# Mutational analysis of a minibinder against a Bacteroidales dehydratase

The target is 3-hydroxymyristoyl/3-hydroxydecanoyl-(acyl carrier protein) dehydratase from Bacteroidales.

Target sequence: MNPYISHFQYPVYSGDSVLELIPQREPMVMVDKFFGIDDRDSFSGLTVTEGNLFCCNGILTEEGVIEHFAQSAAARIGFLFVQNNETVPVGFIGAVSKFSIHAYPRVGNELLTVVSIIQEVENITLAGVKSWVEDELIAEGELKIYLNK

Starting binder sequence: MRLYTQDQKVPEINVLQIYDEDGKLVFAKVELVFPDDATEEEKEIAREIAERWKKIFKKVFELQQ

This is the structural model for those sequences.
Amino acid sequence: MNPYISHFQYPVYSGDSVLELIPQREPMVMVDKFFGIDDRDSFSGLTVTEGNLFCCNGILTEEGVIEHFAQSAAARIGFLFVQNNETVPVGFIGAVSKFSIHAYPRVGNELLTVVSIIQEVENITLAGVKSWVEDELIAEGELKIYLNK
Amino acid sequence: MRLYTQDQKVPEINVLQIYDEDGKLVFAKVELVFPDDATEEEKEIAREIAERWKKIFKKVFELQQ
């Protein structure tokens, strides 16, 4: 069961417009939808495509899921910069911890991902991340995102 | 690729990525941080993930030439 399902109905950014929020470009793009922010939570998505560099034998790997987590957090940050008419950052350090994968997404699956802010200190953001395919929680972890101001 | 069993934790993985204004990847680094209580299995899982990730970055650098 995905308790956030109502937040994933209408993306605010999708397709090429997502590139306005993140520094990555093909073939490194690992987020293709951004649905907005509600309080501490932001909502993003990725449809796993055939030929994705992070896929092996039709399955999105651990590093692919982690990359999606990092880009989901980057998209959240980029959205806030765009809303303030500021230039989106082009450099950052991401760290993942407490990562658990419960099921591997397959080509054709859509990851629906929630980034929840735990703490912000100066230019460091600590966030929890959870991702679903349909009603199944497939992965979770914590992120530290460092922005160079 | 390794399937994780329930509740198995992966040690911390630090990934630095730097892009230029055209979206070209110009620097990437993967580092592992093992807590004192990490098991050898957990360490091996993290090393496998890091090695696959490094291969992805290498492929991206090659494609950008």

None of these binders has been made or assayed, and all structures and binding effects are computed predictions.

## 1. Candidate F57T/V60W

Phe57 and Val60, on the binder's helix, both rest against target Met28. In this binder, F57T/V60W is predicted to reduce binding relative to the starting design, which remains the reference. Trp60 covers target Pro27 and Met28, but Thr57 has no lasting contact, and binder Trp53 loses its packing against target Ile66 and Glu67. Lost nonpolar contact may explain the result, although either mutation could be responsible.

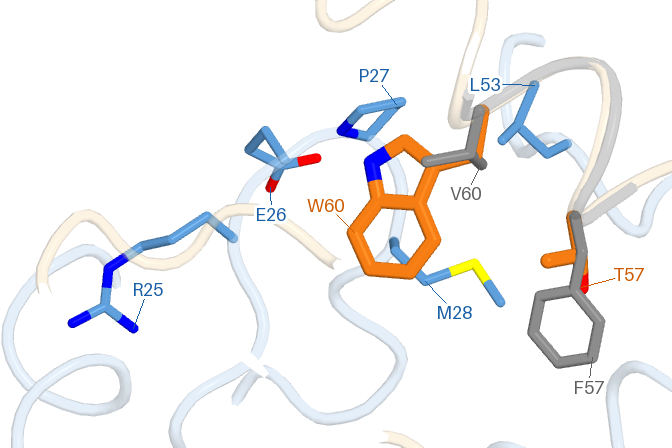
F57T/V60W near target Pro27, Met28 and Leu53, with old side chains in gray, new ones in orange and target residues in blue. Only one of the repeated predictions is pictured each time, with dashes for its possible hydrogen bonds; only those that persist from model to model count as bonds in the text.

## 2. Candidate V15R/I56L

Val15, on the binder's first strand, forms a backbone hydrogen bond with target Gly94, while helix residue Ile56 lies against target Leu53 and Phe54. If both mutations are made, predicted binding goes down. Arg15 keeps the backbone bond and adds a salt bridge to target Glu67, and Leu56 also reaches target Met28, but binder Trp53 loses target Phe54. The new side chains may disturb the fit around Trp53; their effects cannot be separated.

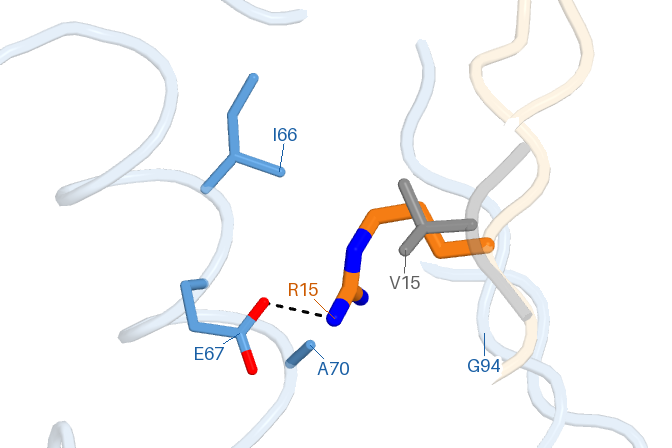
V15R with target Ile66, Glu67, Ala70 and Gly94.

## 3. Candidate L3Y/I13E

Leu3, in the binder's N-terminal loop, touches target Tyr104, and strand residue Ile13 pairs with the backbone of target Val96. When L3Y/I13E is modeled, the complex is destabilized. Tyr3 finds no stable partner, whereas Glu13 preserves the backbone pairing. The cost could come from the lost loop contact or from placing a carboxylate near nonpolar target Ile66 and Val96.

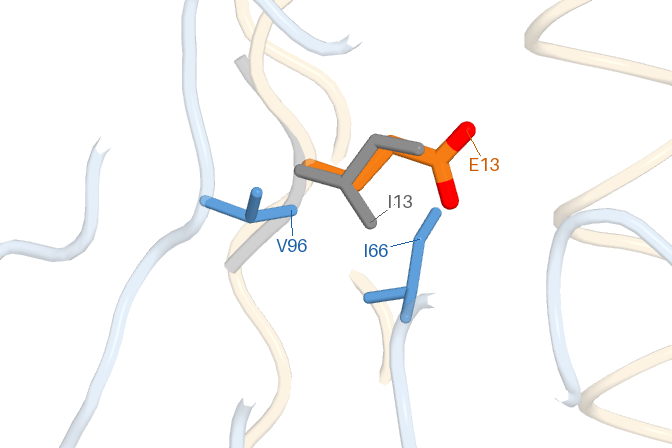
I13E with target Ile66 and Val96.

## 4. Candidate Y4F

Binder Tyr4, in the same loop, sits against target Ile101. With Y4F, predicted binding holds steady, and the reference is unchanged. Phe4 contacts target Phe99 instead, and binder Glu12 gains a salt bridge to target Lys144. The tyrosine hydroxyl appears dispensable.

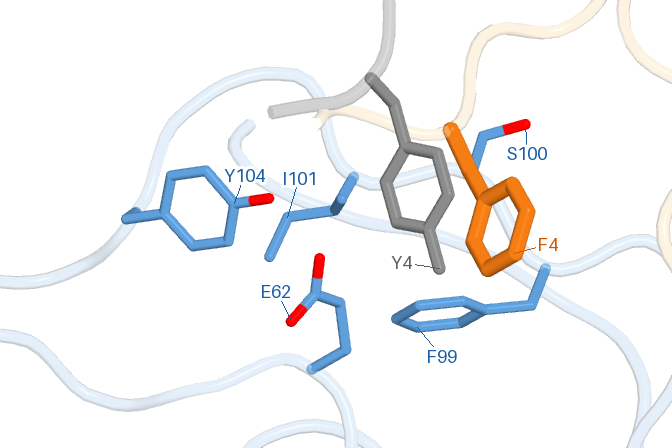
Y4F with target Phe99, Ile101 and Tyr104.

## 5. Candidate Y4R

Here a flexible, positively charged side chain replaces the ring of binder Tyr4 that meets target Ile101. With Y4R in place, the binder is predicted to roughly match the reference, and the mutation is not kept. Arg4 only grazes target His102, and binder Glu12 again pairs with target Lys144. Aromatic packing at position 4 seems to contribute little.

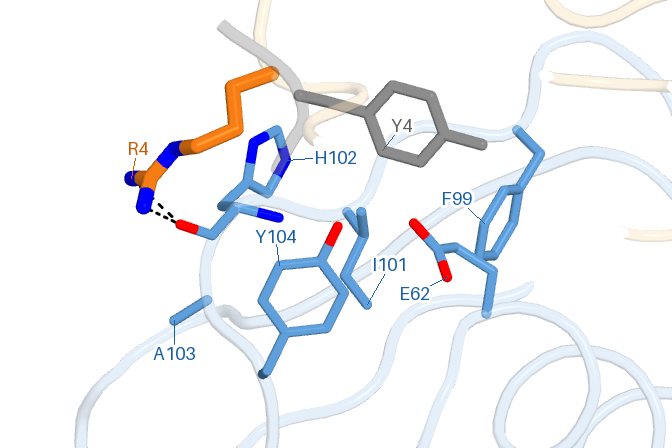
Y4R with target Glu62, Ile101, His102 and Tyr104.

## 6. Candidate I49N

Ile49, on the binder's helix, lies across target Glu62 and Glu63. In this binder, I49N does not appreciably alter computed binding, so Ile49 stays. Asn49 retains both contacts and hydrogen-bonds to Glu62, while binder Arg52 loses its salt bridge to that glutamate. One polar interaction may simply offset the other.

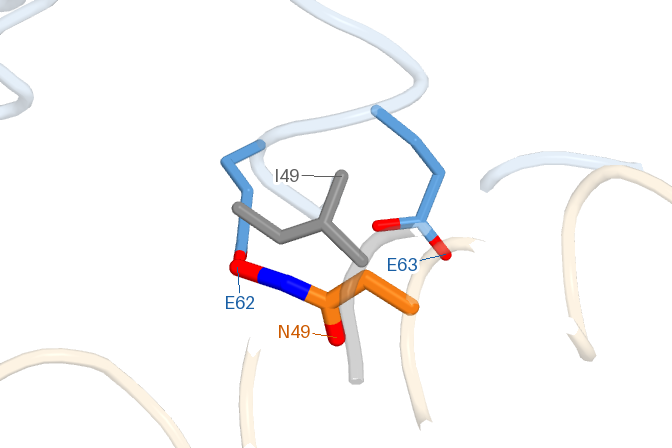
I49N with target Glu62 and Glu63.

## 7. Candidate I13N

Binder Ile13, the backbone partner of target Val96, is now changed on its own. If asparagine is placed here, predicted binding falls. The backbone bond survives and no other contact changes, so the contacts do not explain the loss. A preference for a nonpolar, β-branched residue, which generally suits a strand, would fit both this result and that of L3Y/I13E.

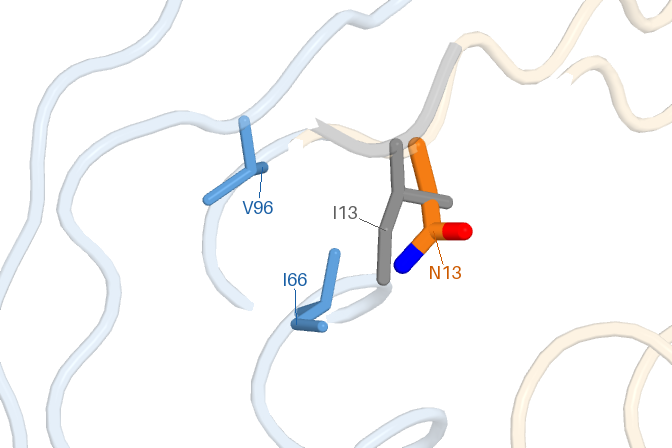
I13N with target Ile66 and Val96.

## 8. Candidate Y4I/Q8S

In the binder's N-terminal loop, Tyr4 contacts target Ile101 and Gln8 brushes target Phe99 and Ser100. When Y4I/Q8S is modeled, the stability of the complex is essentially unaffected, and the reference stands. Ile4 makes no persistent contact, and Ser8 remains as peripheral as the glutamine. Together with Y4F and Y4R, this suggests that position 4 is permissive.

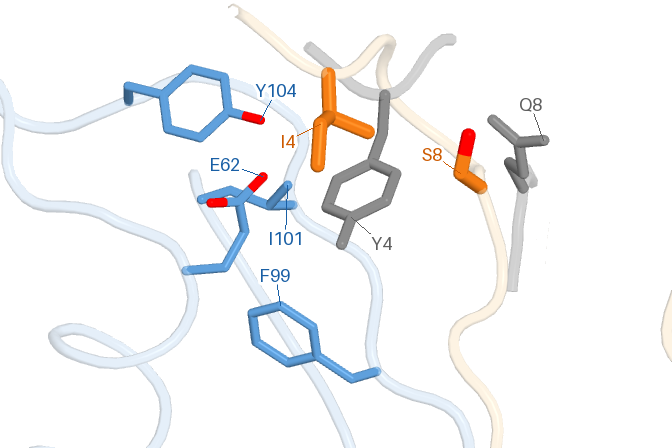
Y4I/Q8S with target Phe99, Ile101 and Tyr104.

## 9. Candidate V10T

Binder Val10, in the loop just before the strand, leans on target Phe99 and pairs with its backbone. With V10T, predicted binding improves, and this candidate becomes the reference. The binder settles into a shifted position, where Thr10 packs against target Lys98 and hydrogen-bonds to its backbone. Threonine resembles valine in shape but carries a hydroxyl, which plausibly favors this arrangement. The salt bridge from binder Glu12 to target Lys144 also forms, but it brings no net gain in Y4F or Y4R and is unlikely to be the whole explanation.

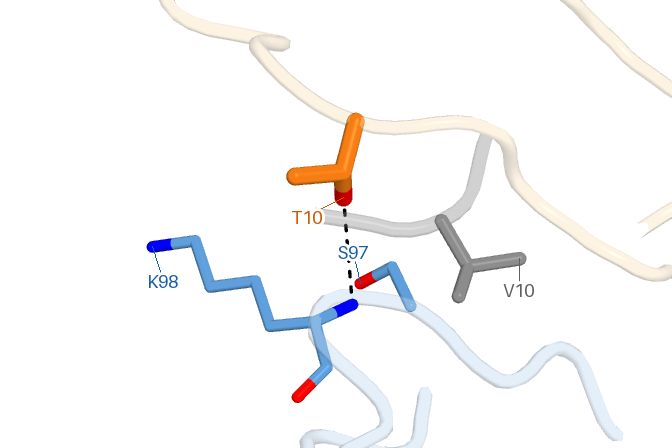
V10T with target Ser97 and Lys98, the previous binder superimposed on the new pose.

## 10. Candidate E12N/I56V

In the new reference, strand residue Glu12 touches target Ala95 and pairs with target Lys144, while helix residue Ile56 covers target Leu53 and Phe54. With E12N/I56V in place, the binder is predicted to underperform the reference. Asn12 lacks the salt bridge and only skims target Val96 and Ser97, and binder Thr10 stops packing against target Lys98. Val56 keeps both partners. These changes point toward position 12, although the smaller side chain at 56 may also contribute.

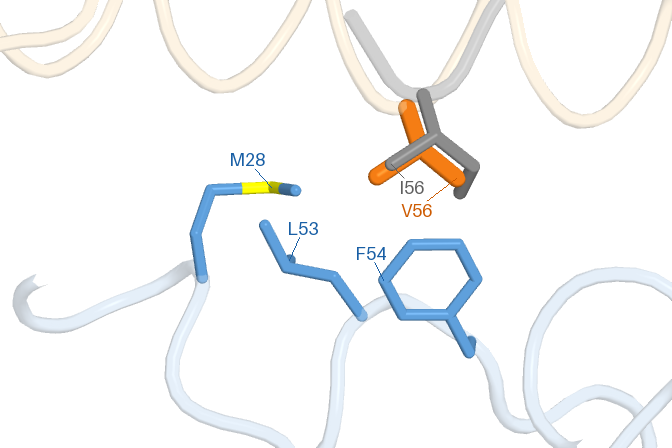
I56V with target Met28, Leu53 and Phe54.

## 11. Candidate P11D

Binder Pro11 leads into the strand and has only glancing contact with target Val96 and Ser97. In this binder, P11D reduces predicted binding. Asp11 is similarly marginal, but neighboring Thr10 loses its hydrogen bond to the backbone of target Lys98. The rigid proline may help indirectly by holding that neighbor in position.

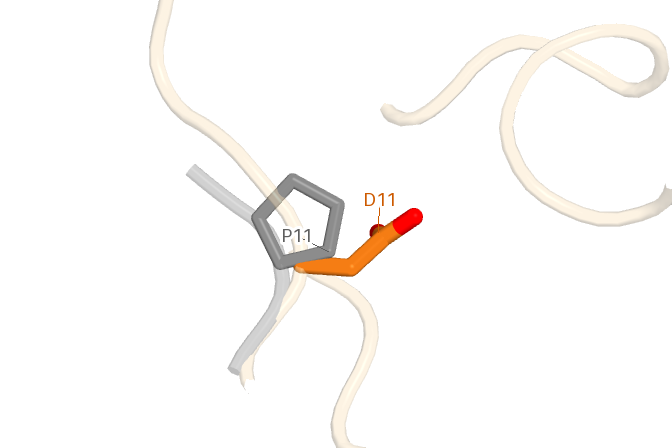
P11D, with no target residue near enough to be shown.

## 12. Candidate Q17Y

Gln17, on the binder's strand, hydrogen-bonds to target Glu67. If Q17Y is made, predicted binding drops sharply. Tyr17 still bonds to Glu67 and also packs against it, so the contacts alone do not account for the penalty. A bulky, rigid ring may fit this site less well than a slender, flexible amide side chain.

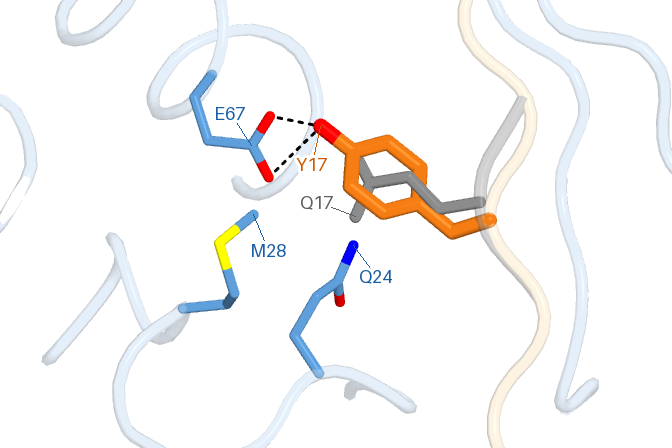
Q17Y with target Gln24, Met28 and Glu67.

## 13. Candidate D22E

Binder Asp22, in the loop after the strand, makes slight contact with target Arg25. When D22E is modeled, the complex is about as stable as before, and Asp22 is retained. Glu22 has no consistent target partner, suggesting that this position matters little to the interface.

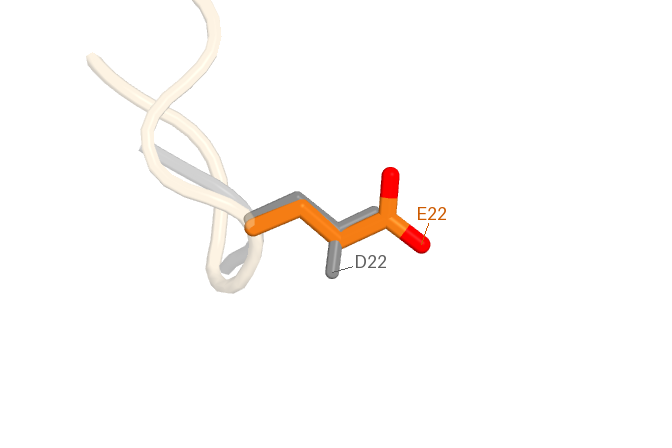
D22E, with no target residue within drawing range.

## 14. Candidate I49F

An aromatic ring now replaces binder Ile49 where the helix meets target Glu62 and Glu63. With I49F, computed binding weakens greatly. Phe49 contacts target Glu62 and Ile66, while binder Thr10, Ile13 and Trp53 lose their packing against target Lys98, Val96 and Phe54, respectively. Because asparagine is tolerated here, size seems more important than polarity, and the ring may push other parts of the interface out of place.

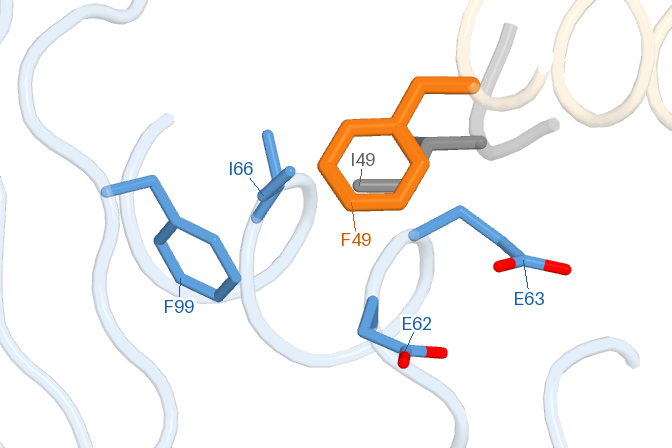
I49F with target Glu62, Glu63, Ile66 and Phe99.

## 15. Candidate V15L/R52E

Binder Val15 pairs with the backbone of target Gly94, and helix residue Arg52 forms salt bridges with target Glu62 and Glu63. With V15L/R52E in place, the binder is predicted to fall far short of the reference. Leu15 loses the backbone bond, binder Ile13 no longer packs against target Val96, and Glu52 brings a negative charge close to target Glu63. Charge repulsion and poorer strand pairing are both plausible causes.

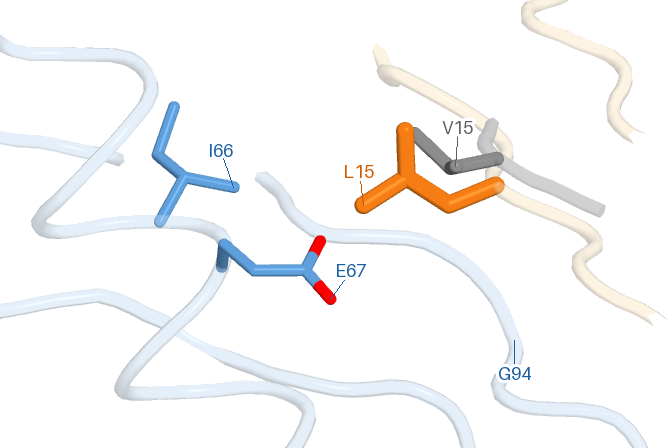
V15L with target Ile66, Glu67 and Gly94.

## 16. Candidate R52H

This mutation changes only binder Arg52, the partner of target Glu62 and Glu63. In this binder, R52H strongly reduces predicted binding. His52 touches and hydrogen-bonds to Glu63, but the salt bridges are gone. Histidine is shorter and mostly neutral, so this acidic patch probably needs a long, positively charged partner, consistent with V15L/R52E.

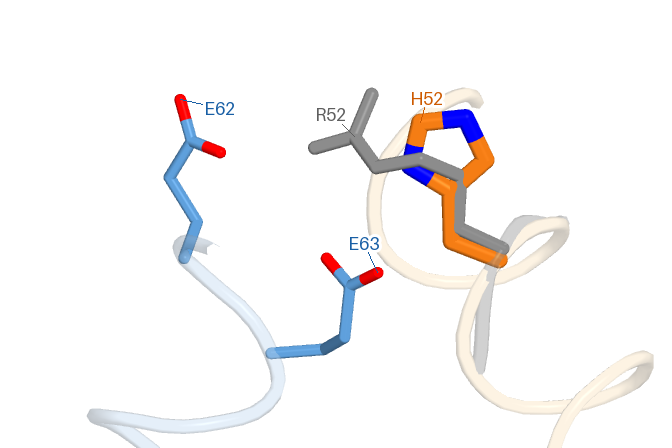
R52H with target Glu62 and Glu63.

## 17. Candidate Y19F/W53Y

Tyr19, on the binder's strand, rests on target Pro23 and Gln24. On its helix, Trp53 sits among target Phe54, Glu63, Ile66 and Glu67, hydrogen-bonding to the last. If both mutations are made, predicted binding goes up, and this candidate becomes the reference.

Both new rings preserve the earlier contacts. Phe19 adds a backbone bond to target Val90, binder Gln17 gains hydrogen bonds to target Gln24 and the backbone of target Phe92, and binder Leu63 reaches target Leu53. The smaller aromatics may let the binder seat more closely and extend its strand pairing, although neither mutation can be credited alone.

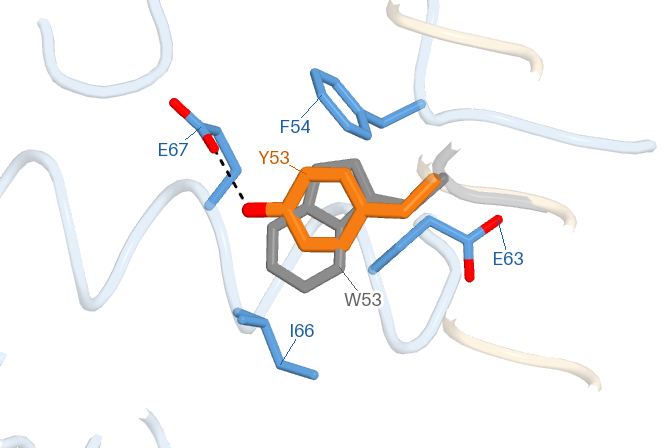
W53Y with target Phe54, Glu63, Ile66 and Glu67.

## 18. Candidate Q8F/T10V

In the binder's N-terminal loop, Gln8 now lightly touches target Lys144, and Thr10 packs against target Lys98 and bonds to its backbone. When Q8F/T10V is modeled, the complex is destabilized. The binder shifts, Phe8 finds no lasting partner, and Val10 scarcely reaches Lys98. Binder Ile13 and Leu63 also lose their packing against target Val96 and Leu53, respectively. Loss of the threonine hydroxyl is a likely cause given the V10T result, but Phe8 may share responsibility.

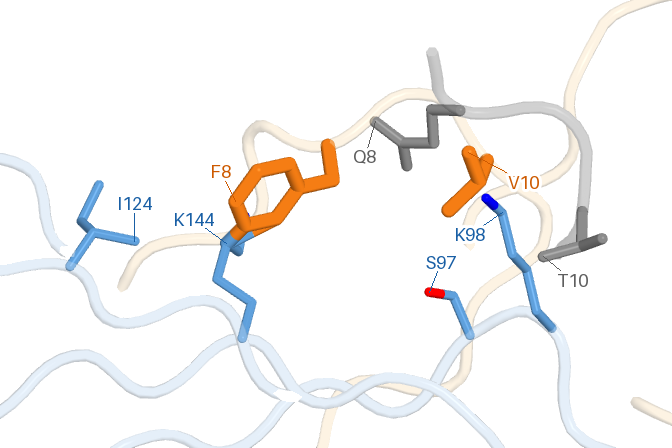
Q8F/T10V with target Ser97, Lys98, Ile124 and Lys144, the previous binder superimposed on the new pose.

## Final design and target preferences

The best design is candidate 17, which carries V10T/Y19F/W53Y. It is predicted to bind far better than the starting design, and its interface is modeled with confidence.

Final binder sequence: MRLYTQDQKTPEINVLQIFDEDGKLVFAKVELVFPDDATEEEKEIAREIAERYKKIFKKVFELQQ

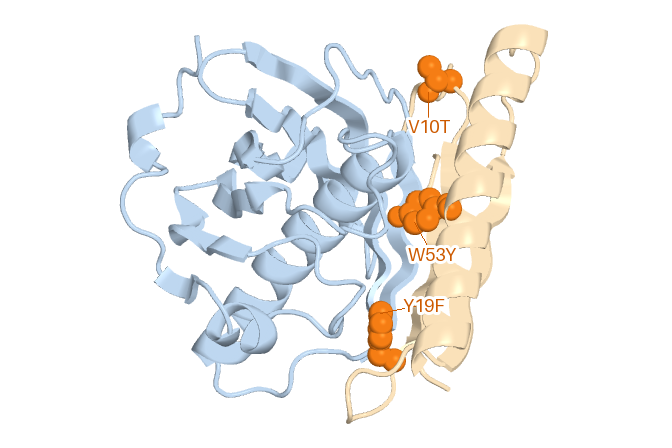
The final complex, with the target in pale blue, the binder in pale orange and the side chains changed by V10T/Y19F/W53Y as orange spheres.

The predictions favor a binder strand whose residues 13, 15, 17 and 19 pair with the backbone of target Val96, Gly94, Phe92 and Val90. The preferred side chains appear to be nonpolar and β-branched at 13 and probably 15, with glutamine at 17 reaching target Gln24 and Glu67. Ahead of these, the models favor threonine at 10 against target Lys98, proline at 11, and possibly an acid at 12 facing target Lys144.

On the binder's helix, they favor arginine at 52 against target Glu62 and Glu63, beside a modestly sized residue at 49. Tyr53, favored together with Phe19, provides both a ring for target Phe54 and Ile66 and a hydrogen bond to target Glu67. Nonpolar binder residues 56, 57, 60 and 63 cover the patch formed by target Met28, Leu53 and Phe54. Binder positions 4 and 22 tolerate the substitutions tried.

The predictions argue most strongly against aromatic bulk at binder positions 17 and 49 and against removing the positive charge at 52. They also disfavor a polar residue at 13 and loop changes that break the Thr10 hydrogen bond.